# Mutating a minibinder against a Weeksellaceae DUF4375 protein

The target is a DUF4375 domain-containing protein from Weeksellaceae.

Target sequence: MNNQELIEKTYLEATKGIKEDWFFSDIPYWYSYVVNLSKHLQVTYLTVVLENQVLNGGFHQYFANSYGQFAKETIDALIEIGAFKNQIS

Starting binder: SEQAEIIVIDAFLLVREIVGRIVQENPDLGKEELEKKVVKAVERVKKKNGYSDEEAEVLKKDGLKTLDKALENPESAFYALFALFPAAQ

The two are predicted to dock like this:
């Protein structure tokens, strides 16, 4: 069992319902879909997106217009990951 | 100029995520048809974000390169996204 392989499969599962047109819609279908994902899928999606932004955008904590809409939920996801790790011990 | 770099990086990630959706949703299309879909998607990103022709051309080249990488590994279309942001491994 490879953690990277699991993360990629979970990301793919999370994104199955996203439609291309949602990236261009004035109606927040993309936001609504992500925030209504099960917690496991939502946390995985948001952390994968954040990691890709940080690795390519440097240390500045700006989300551009497209992904910045998830800033609050991303912070919440990071907190939940930290709390989950503490409970495992 | 740092804000412009962040915006460009976010637009690259957005285009790459859209390419992943195009490949996954169209398993029976040939390369030329997929390329047309990528170009159309970049035009939509350009219009939504007000990018110049020069910026849109950079995004188009990146999107088509991402498609080429995804087609080289069709079972892992989202690996093209991760390969262009490598430190998540």

Nothing here has been measured in a lab: every structure and every effect on binding is a model's prediction.

## Asparagine in place of Arg21

What does asparagine in place of Arg21 do in the binder's first helix?

Prediction: The variant is predicted to bind far worse, and the model cannot place it reliably. Arg21 hydrogen-bonds to the target's backbone at Thr15, Lys16 and Ile18 and lies against Phe23. Asparagine is probably too short to reach them. The starting design remains the template.

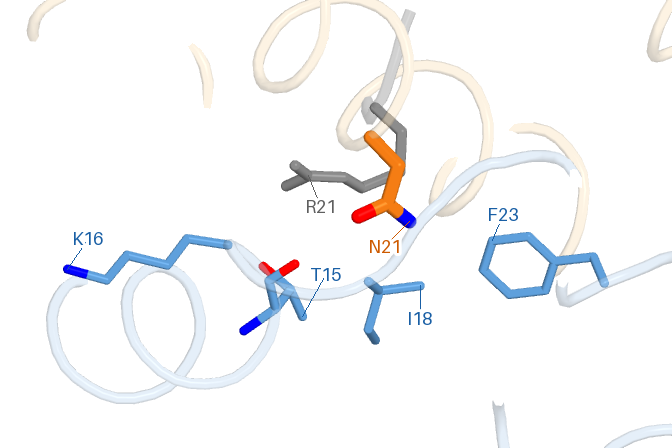
Asparagine in place of Arg21 near the target's Thr15, Lys16, Ile18 and Phe23, with the old side chain gray, the new one orange and target residues blue. The close-ups each come from a single predicted structure, whose polar contacts are dashed; the description keeps to bonds found in a majority of the models.

## Leucine in place of Gly20

How does leucine in place of neighboring Gly20 fare?

Prediction: It ranks higher and becomes the template. Glycine makes no lasting target contact, and leucine only grazes the target's Tyr11. Elsewhere, the binder's Ile6 picks up the target's Gln61, while two contacts from the fourth helix drop away. Leucine favors helices more than glycine does, so the benefit may come from a steadier first helix.

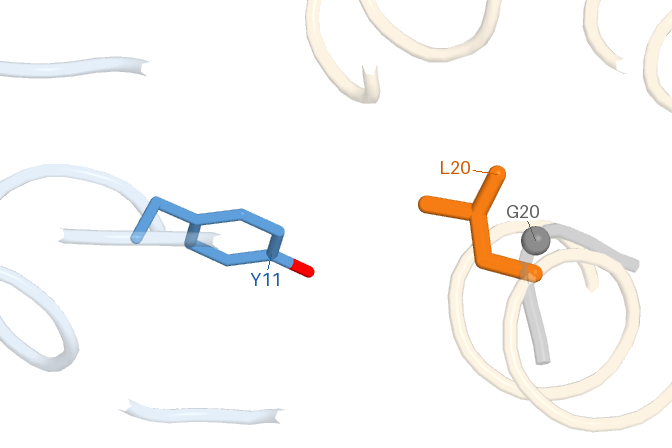
Leucine in place of Gly20, beside the target's Tyr11.

## Asparagine in place of Asp10, tyrosine in place of Arg44

What if the binder takes asparagine in place of Asp10 and, in its second helix, tyrosine in place of Arg44?

Prediction: The pair is much less likely to bind, by the model, which finds no convincing pose. In the template, Asp10 hydrogen-bonds to the target's Gln53, and Arg44 forms a salt bridge with the target's Asp21. Tyrosine cannot supply that positive charge, but this trial does not separate the two mutations. Both are dropped.

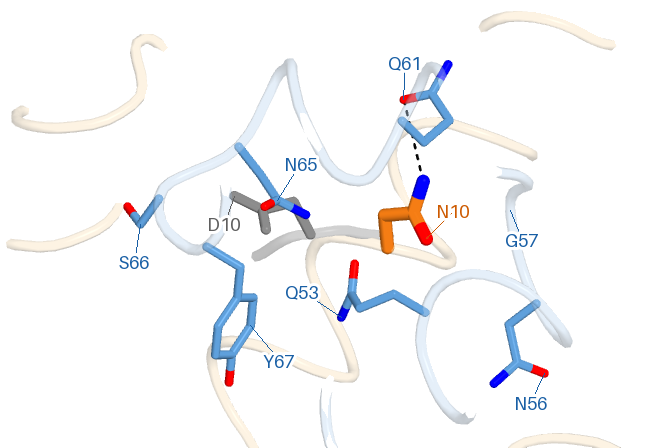
Asparagine in place of Asp10, with target residues including Gln53, Asn65 and Ser66.

## Glutamates in place of Leu13 and Leu14

Can the first helix carry glutamates in place of Leu13 and Leu14?

Prediction: Together they are predicted to diminish binding sharply, leaving no dependable pose. Leu13 nestles against the target's Val49, Asn52, Gln53 and Tyr67, and Leu14 against its Phe23 and Trp30. Burying negative charges on this largely nonpolar surface is probably costly. The leucines stay.

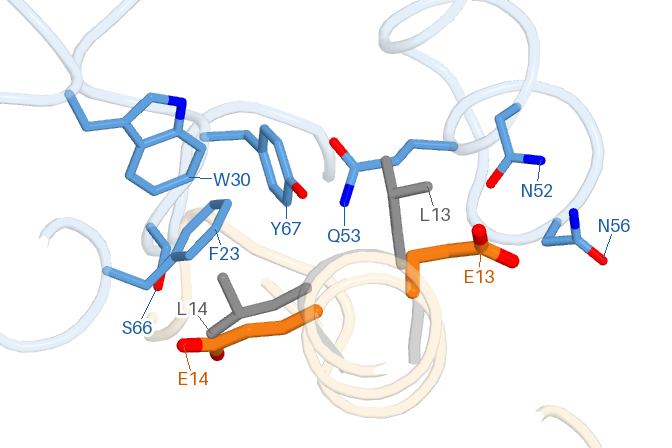
Glutamates in place of Leu13 and Leu14, overlaid on the earlier pose near the target's Phe23, Trp30, Asn52 and Tyr67.

## Isoleucine in place of Val45, serine in place of Phe78

What comes of isoleucine in place of Val45, in the second helix, with serine in place of Phe78, in the fourth?

Prediction: The combination is predicted to be about neutral, so the template stands. Isoleucine rests on the target's Phe24 just as valine does. Serine barely reaches the target's Glu8, which Phe78 leans on. The ring seems dispensable in this template, unless the two effects cancel.

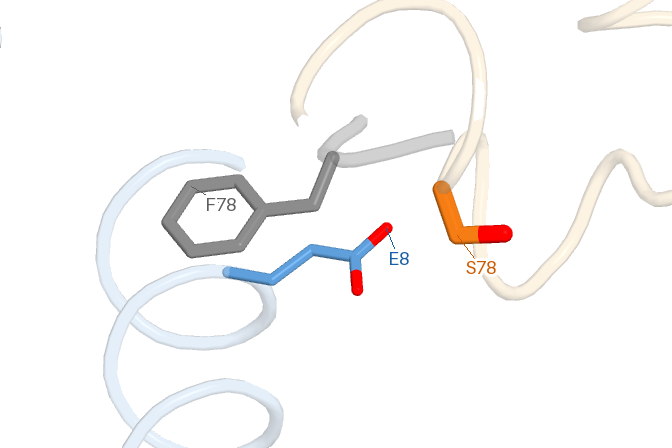
Serine in place of Phe78 near the target's Glu8, with the old binder overlaid on the new pose.

## Methionine in place of Ile18

Does methionine in place of the binder's Ile18 make a difference?

Prediction: The mutation is predicted to be strongly deleterious and is not kept. Both side chains touch the target's Glu20, Phe23 and Phe24, so the contacts do not explain the drop. Perhaps branched isoleucine fits the two rings more snugly than flexible methionine.

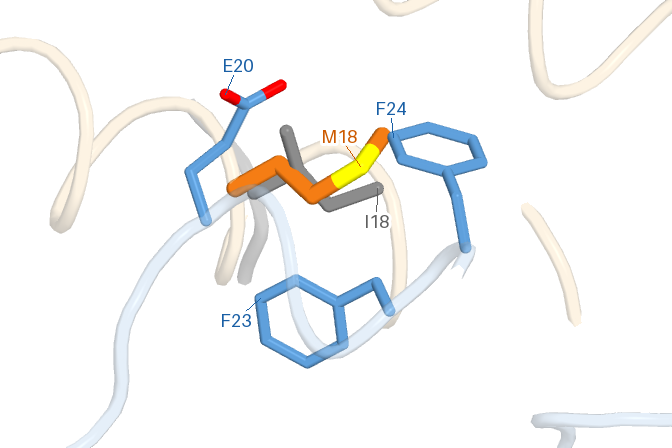
Methionine in place of Ile18, with the target's Glu20, Phe23 and Phe24.

## Aspartate in place of Glu17

What happens with aspartate in place of Glu17, midway along the first helix?

Prediction: This variant ranks lower, and glutamate stays. Glu17 hydrogen-bonds to the target's Tyr11, Tyr45 and Tyr67. Aspartate touches the target's Phe23 but keeps only the bond to Tyr67, and the binder's Leu13 loses some packing. The charge is unchanged, so the shorter reach is the likely problem.

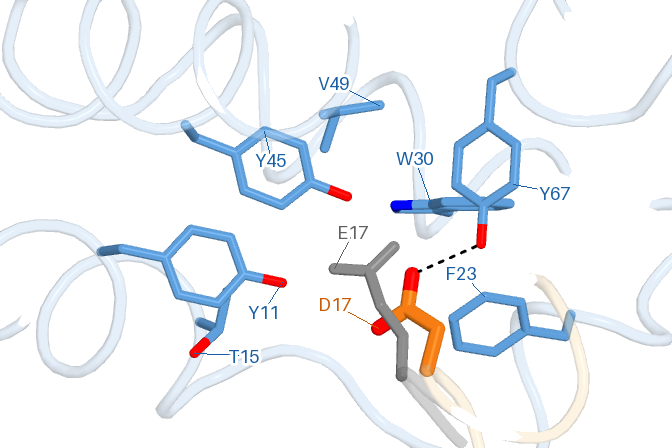
Aspartate in place of Glu17, among target residues including Tyr11, Phe23, Tyr45 and Tyr67.

## Leucine in place of Arg44

How does the second helix respond to leucine in place of Arg44?

Prediction: The design is predicted to bind much worse and is set aside. Leucine preserves the packing against the target's Phe24 but cannot form the salt bridge to its Asp21. Nonpolar contact alone appears insufficient, which may also bear on the earlier tyrosine variant.

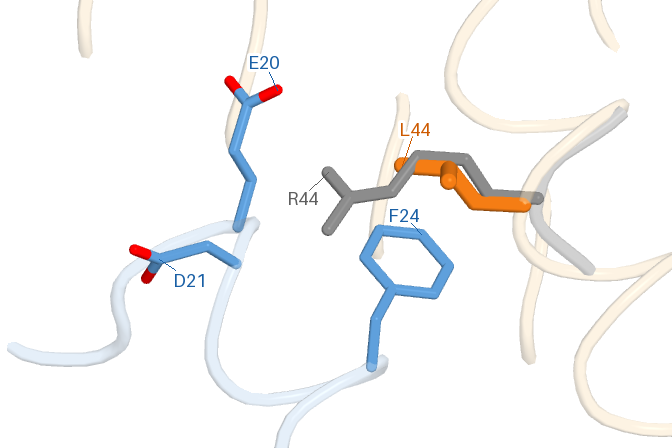
Leucine in place of Arg44, facing the target's Glu20, Asp21 and Phe24.

## Phenylalanine in place of Ala41

What about phenylalanine in place of Ala41, a turn earlier on that helix?

Prediction: It is predicted to diminish binding, so alanine stays. The ring presses on the target's Glu20 and Phe24, which alanine only brushes. New polar contacts form elsewhere, but the binder's Ile18 leaves the target's Phe24, and Leu14 leaves the target's Trp30. The added bulk may displace more useful packing than it supplies.

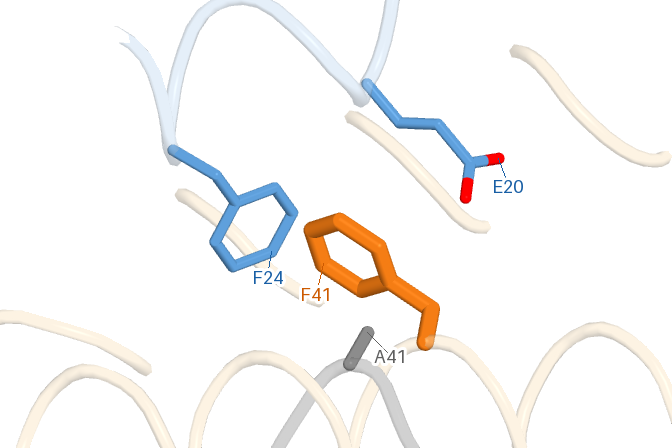
Phenylalanine in place of Ala41, next to the target's Glu20 and Phe24.

## Leucine in place of Ala70

What is the effect of leucine in place of Ala70, in the binder's third helix?

Prediction: The mutation is predicted to boost binding and joins Leu20 in the template. Neither side chain holds a contact with the target, yet the pose shifts. The binder's Phe78 regains the target's Tyr11 and Phe82 regains its Val48, while contacts with its Gln53 and Gln61 fade. The effect is presumably indirect, perhaps through packing among the binder's own helices.

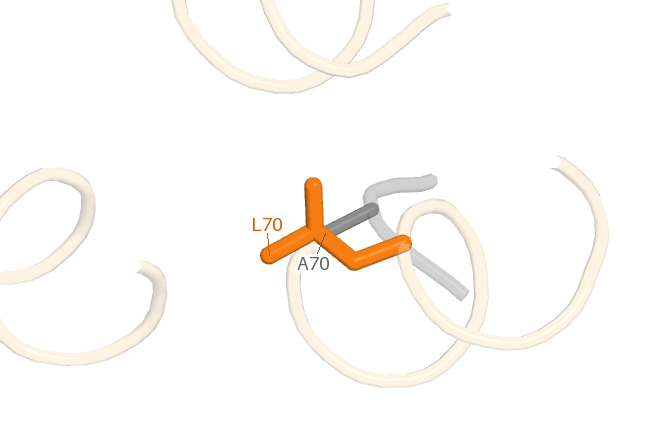
Leucine in place of Ala70, with no target residue near enough to draw.

## Glutamine in place of Glu25

Does glutamine in place of Glu25, late in the first helix, change anything?

Prediction: It ranks far lower and is not carried forward. Glu25 sits near the like-charged Glu20 of the target, but also hydrogen-bonds to that residue's backbone. Glutamine loses this bond and only skims the target's Ile18, whose backbone also loses its bond to the binder's Arg21. These bonds seem to outweigh any relief from repulsion.

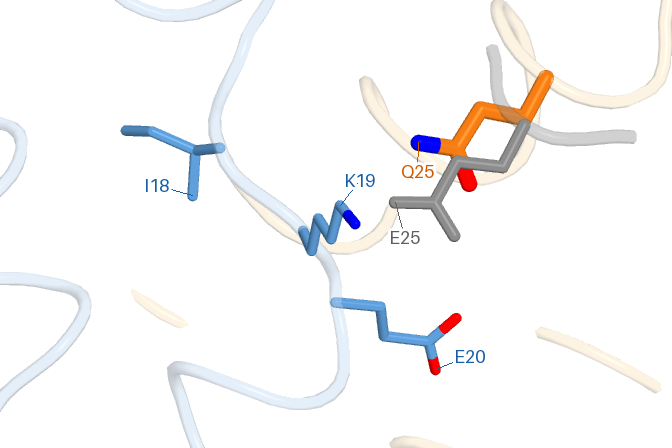
Glutamine in place of Glu25, by the target's Ile18, Lys19 and Glu20.

## Lysine in place of Glu17

What does the model make of lysine in place of the binder's Glu17?

Prediction: Binding is predicted to be far worse, with no trustworthy pose. Glutamate can accept hydrogen bonds from the hydroxyls of the target's Tyr11, Tyr45 and Tyr67, whereas charged lysine can only donate. Together with the aspartate trial, this suggests a need for an acceptor of the right length. Glu17 remains.

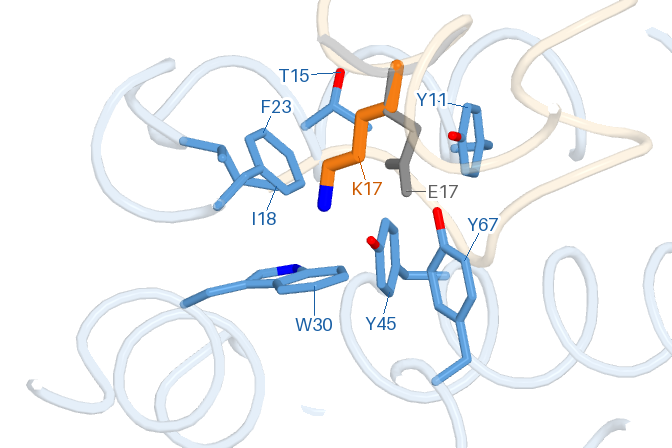
Lysine in place of Glu17, overlaid on the earlier pose near the target's Tyr11, Tyr45 and Tyr67.

## Leucine in place of Asp10, lysine in place of Phe78

How does the binder do with leucine in place of Asp10 and lysine in place of Phe78?

Prediction: The pair is predicted to be highly deleterious, and neither mutation is kept. Leu10 trades aspartate's packing on the target's Asn65 for a backbone hydrogen bond to it. Phe78 covers the target's Glu8, Tyr11 and Val48 in this template, but lysine holds none of them, and the pose moves. Either mutation could be responsible, especially as serine at 78 was tolerated in an earlier pairing.

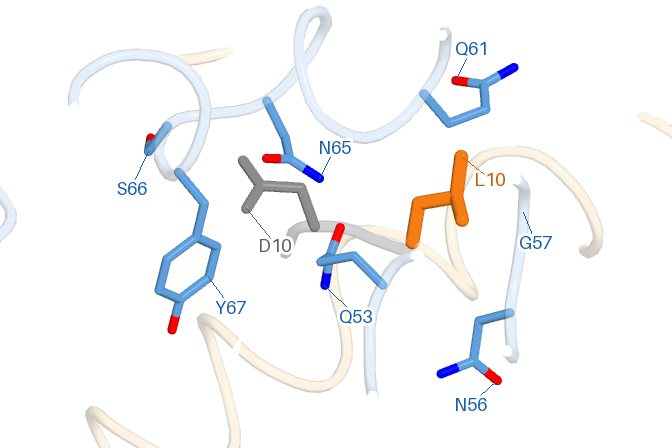
Leucine in place of Asp10, with target residues including Gln61, Asn65 and Ser66.

## Threonine in place of Phe82

Where does threonine in place of Phe82, in the fourth helix, leave the design?

Prediction: It is far less likely to bind, by the model, and is discarded. Phe82 spans the target's Tyr11, Val48 and Asn52, while threonine scarcely reaches Asn52. The pose shifts, and the binder's Phe78 slips off Tyr11. A small polar side chain probably leaves this patch unfilled.

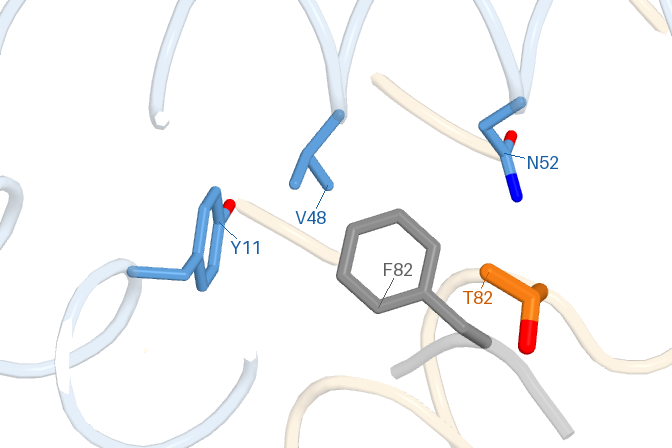
Threonine in place of Phe82, opposite the target's Tyr11, Val48 and Asn52.

## Glutamate in place of Arg44

What follows from glutamate in place of the binder's Arg44?

Prediction: The variant ranks much lower, so arginine stays. Glutamate still lies on the target's Phe24, but the salt bridge is gone and a negative charge now sits near the target's Asp21. The binder's Glu17 also loses its bond to the target's Tyr11. Every replacement tried at 44 lacks a positive charge, which likely matters here.

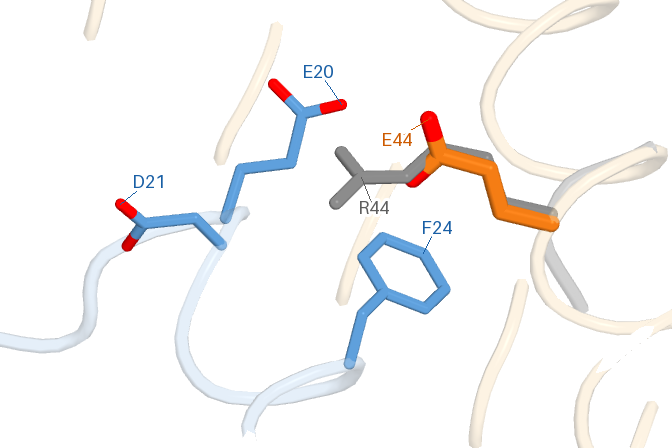
Glutamate in place of Arg44, near the target's Glu20, Asp21 and Phe24.

## Leucine in place of Phe82

How does leucine in place of the binder's Phe82 compare with the template?

Prediction: It is predicted to diminish binding greatly and is left behind. Leucine keeps the target's Tyr11 and makes a backbone hydrogen bond to its Asn52, but misses Val48. The pose changes, and the binder's Phe85 loses the target's Asn56. Taken with threonine, this suggests the site needs the ring's size and shape as well as its hydrophobicity.

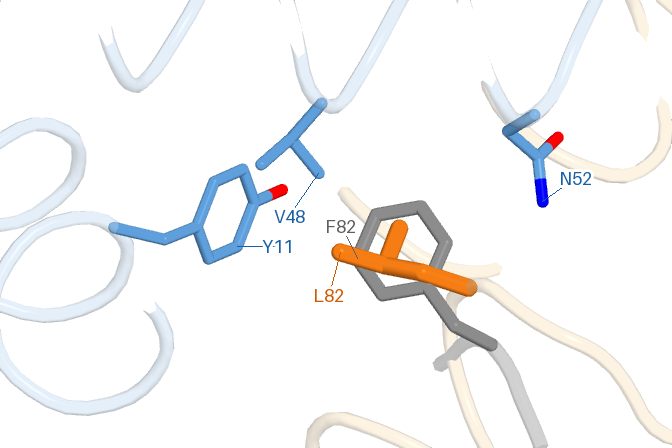
Leucine in place of Phe82, with the target's Tyr11, Val48 and Asn52.

## Serine in place of Glu25

What does serine in place of the binder's Glu25 bring?

Prediction: The design is predicted to bind worse, and the template is unchanged. Serine has no stable target contact and, like glutamine, gives up the bond to the backbone of the target's Glu20. That shared loss may explain both results, though not why serine costs less.

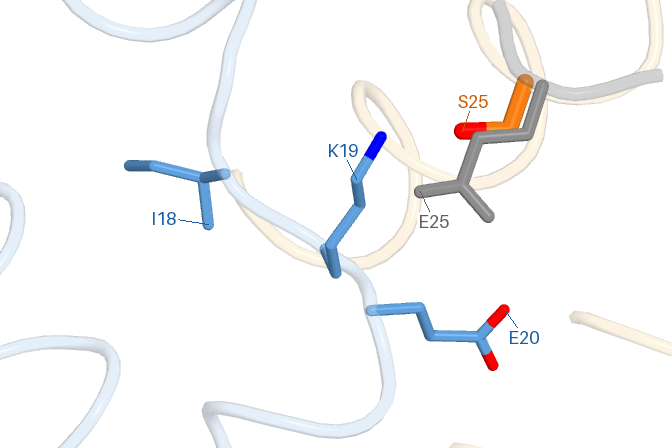
Serine in place of Glu25, near the target's Ile18, Lys19 and Glu20.

## Serine in place of Ile9, proline in place of Asp10

What happens to binding with serine in place of Ile9 and proline in place of Asp10, in the first helix?

Prediction: The pair is predicted to be beneficial and enters the template. Ser9 only brushes the target's Asn56 and Gln61, giving up isoleucine's packing on Asn56. Pro10 keeps aspartate's contact with the target's Asn65, adds a backbone hydrogen bond to it and rests against Gln61. The binder's Glu25 also gains the target's Lys19. Proline usually disrupts helices, but its compact ring may suit this spot. Neither mutation is tested alone, so the credit is shared.

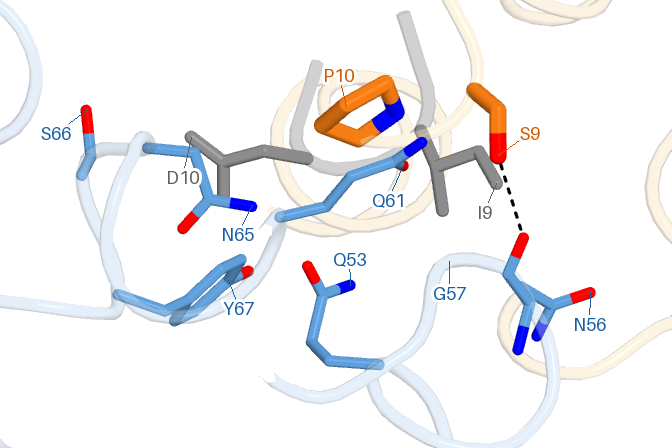
Proline in place of Asp10 and serine in place of Ile9, with target residues including Asn56, Gln61 and Asn65.

## What this target wants from a binder

The best design carries Ser9, Pro10, Leu20 and Leu70. It ranks far higher than the start, and the model is confident of its interface.

Final binder: SEQAEIIVSPAFLLVREIVLRIVQENPDLGKEELEKKVVKAVERVKKKNGYSDEEAEVLKKDGLKTLDKLLENPESAFYALFALFPAAQ

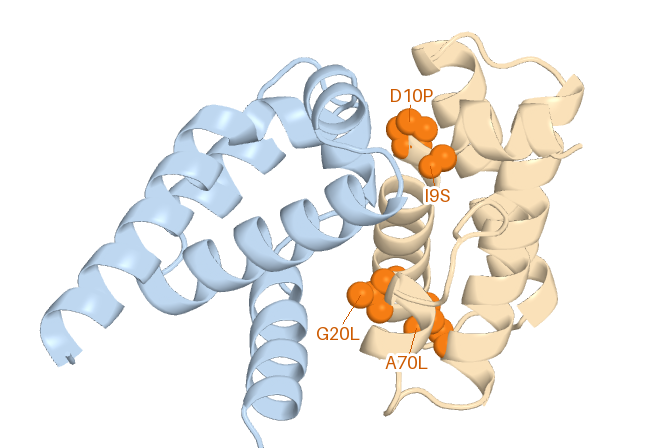
The whole final complex, with the target pale blue, the binder pale orange and side chains that differ from the start as orange spheres.

The predictions favor a first helix that combines nonpolar packing with long polar side chains. The binder's Leu13, Leu14 and Ile18 cover the target's Val49, Tyr67, Trp30, Phe23 and Phe24. Its Glu17 reaches the target's tyrosine cluster, while Arg21 and Glu25 hydrogen-bond to the target's backbone between Thr15 and Glu20.

On the other helices, the model prefers arginine at 44 to pair with the target's Asp21, a small residue at 41, and phenylalanine at 82 to span the target's Tyr11, Val48 and Asn52. It also favors leucines at 20 and 70, despite little or no target contact, and the Ser9 and Pro10 pair beside the target's Gln61 and Asn65.

The predictions argue against acids at 13 and 14 together, shorter side chains at 17, 21 or 82, and removing or reversing the charge at 17, 25 or 44. Even mild-looking swaps, such as methionine at 18 or glutamine at 25, are expected to cost a great deal.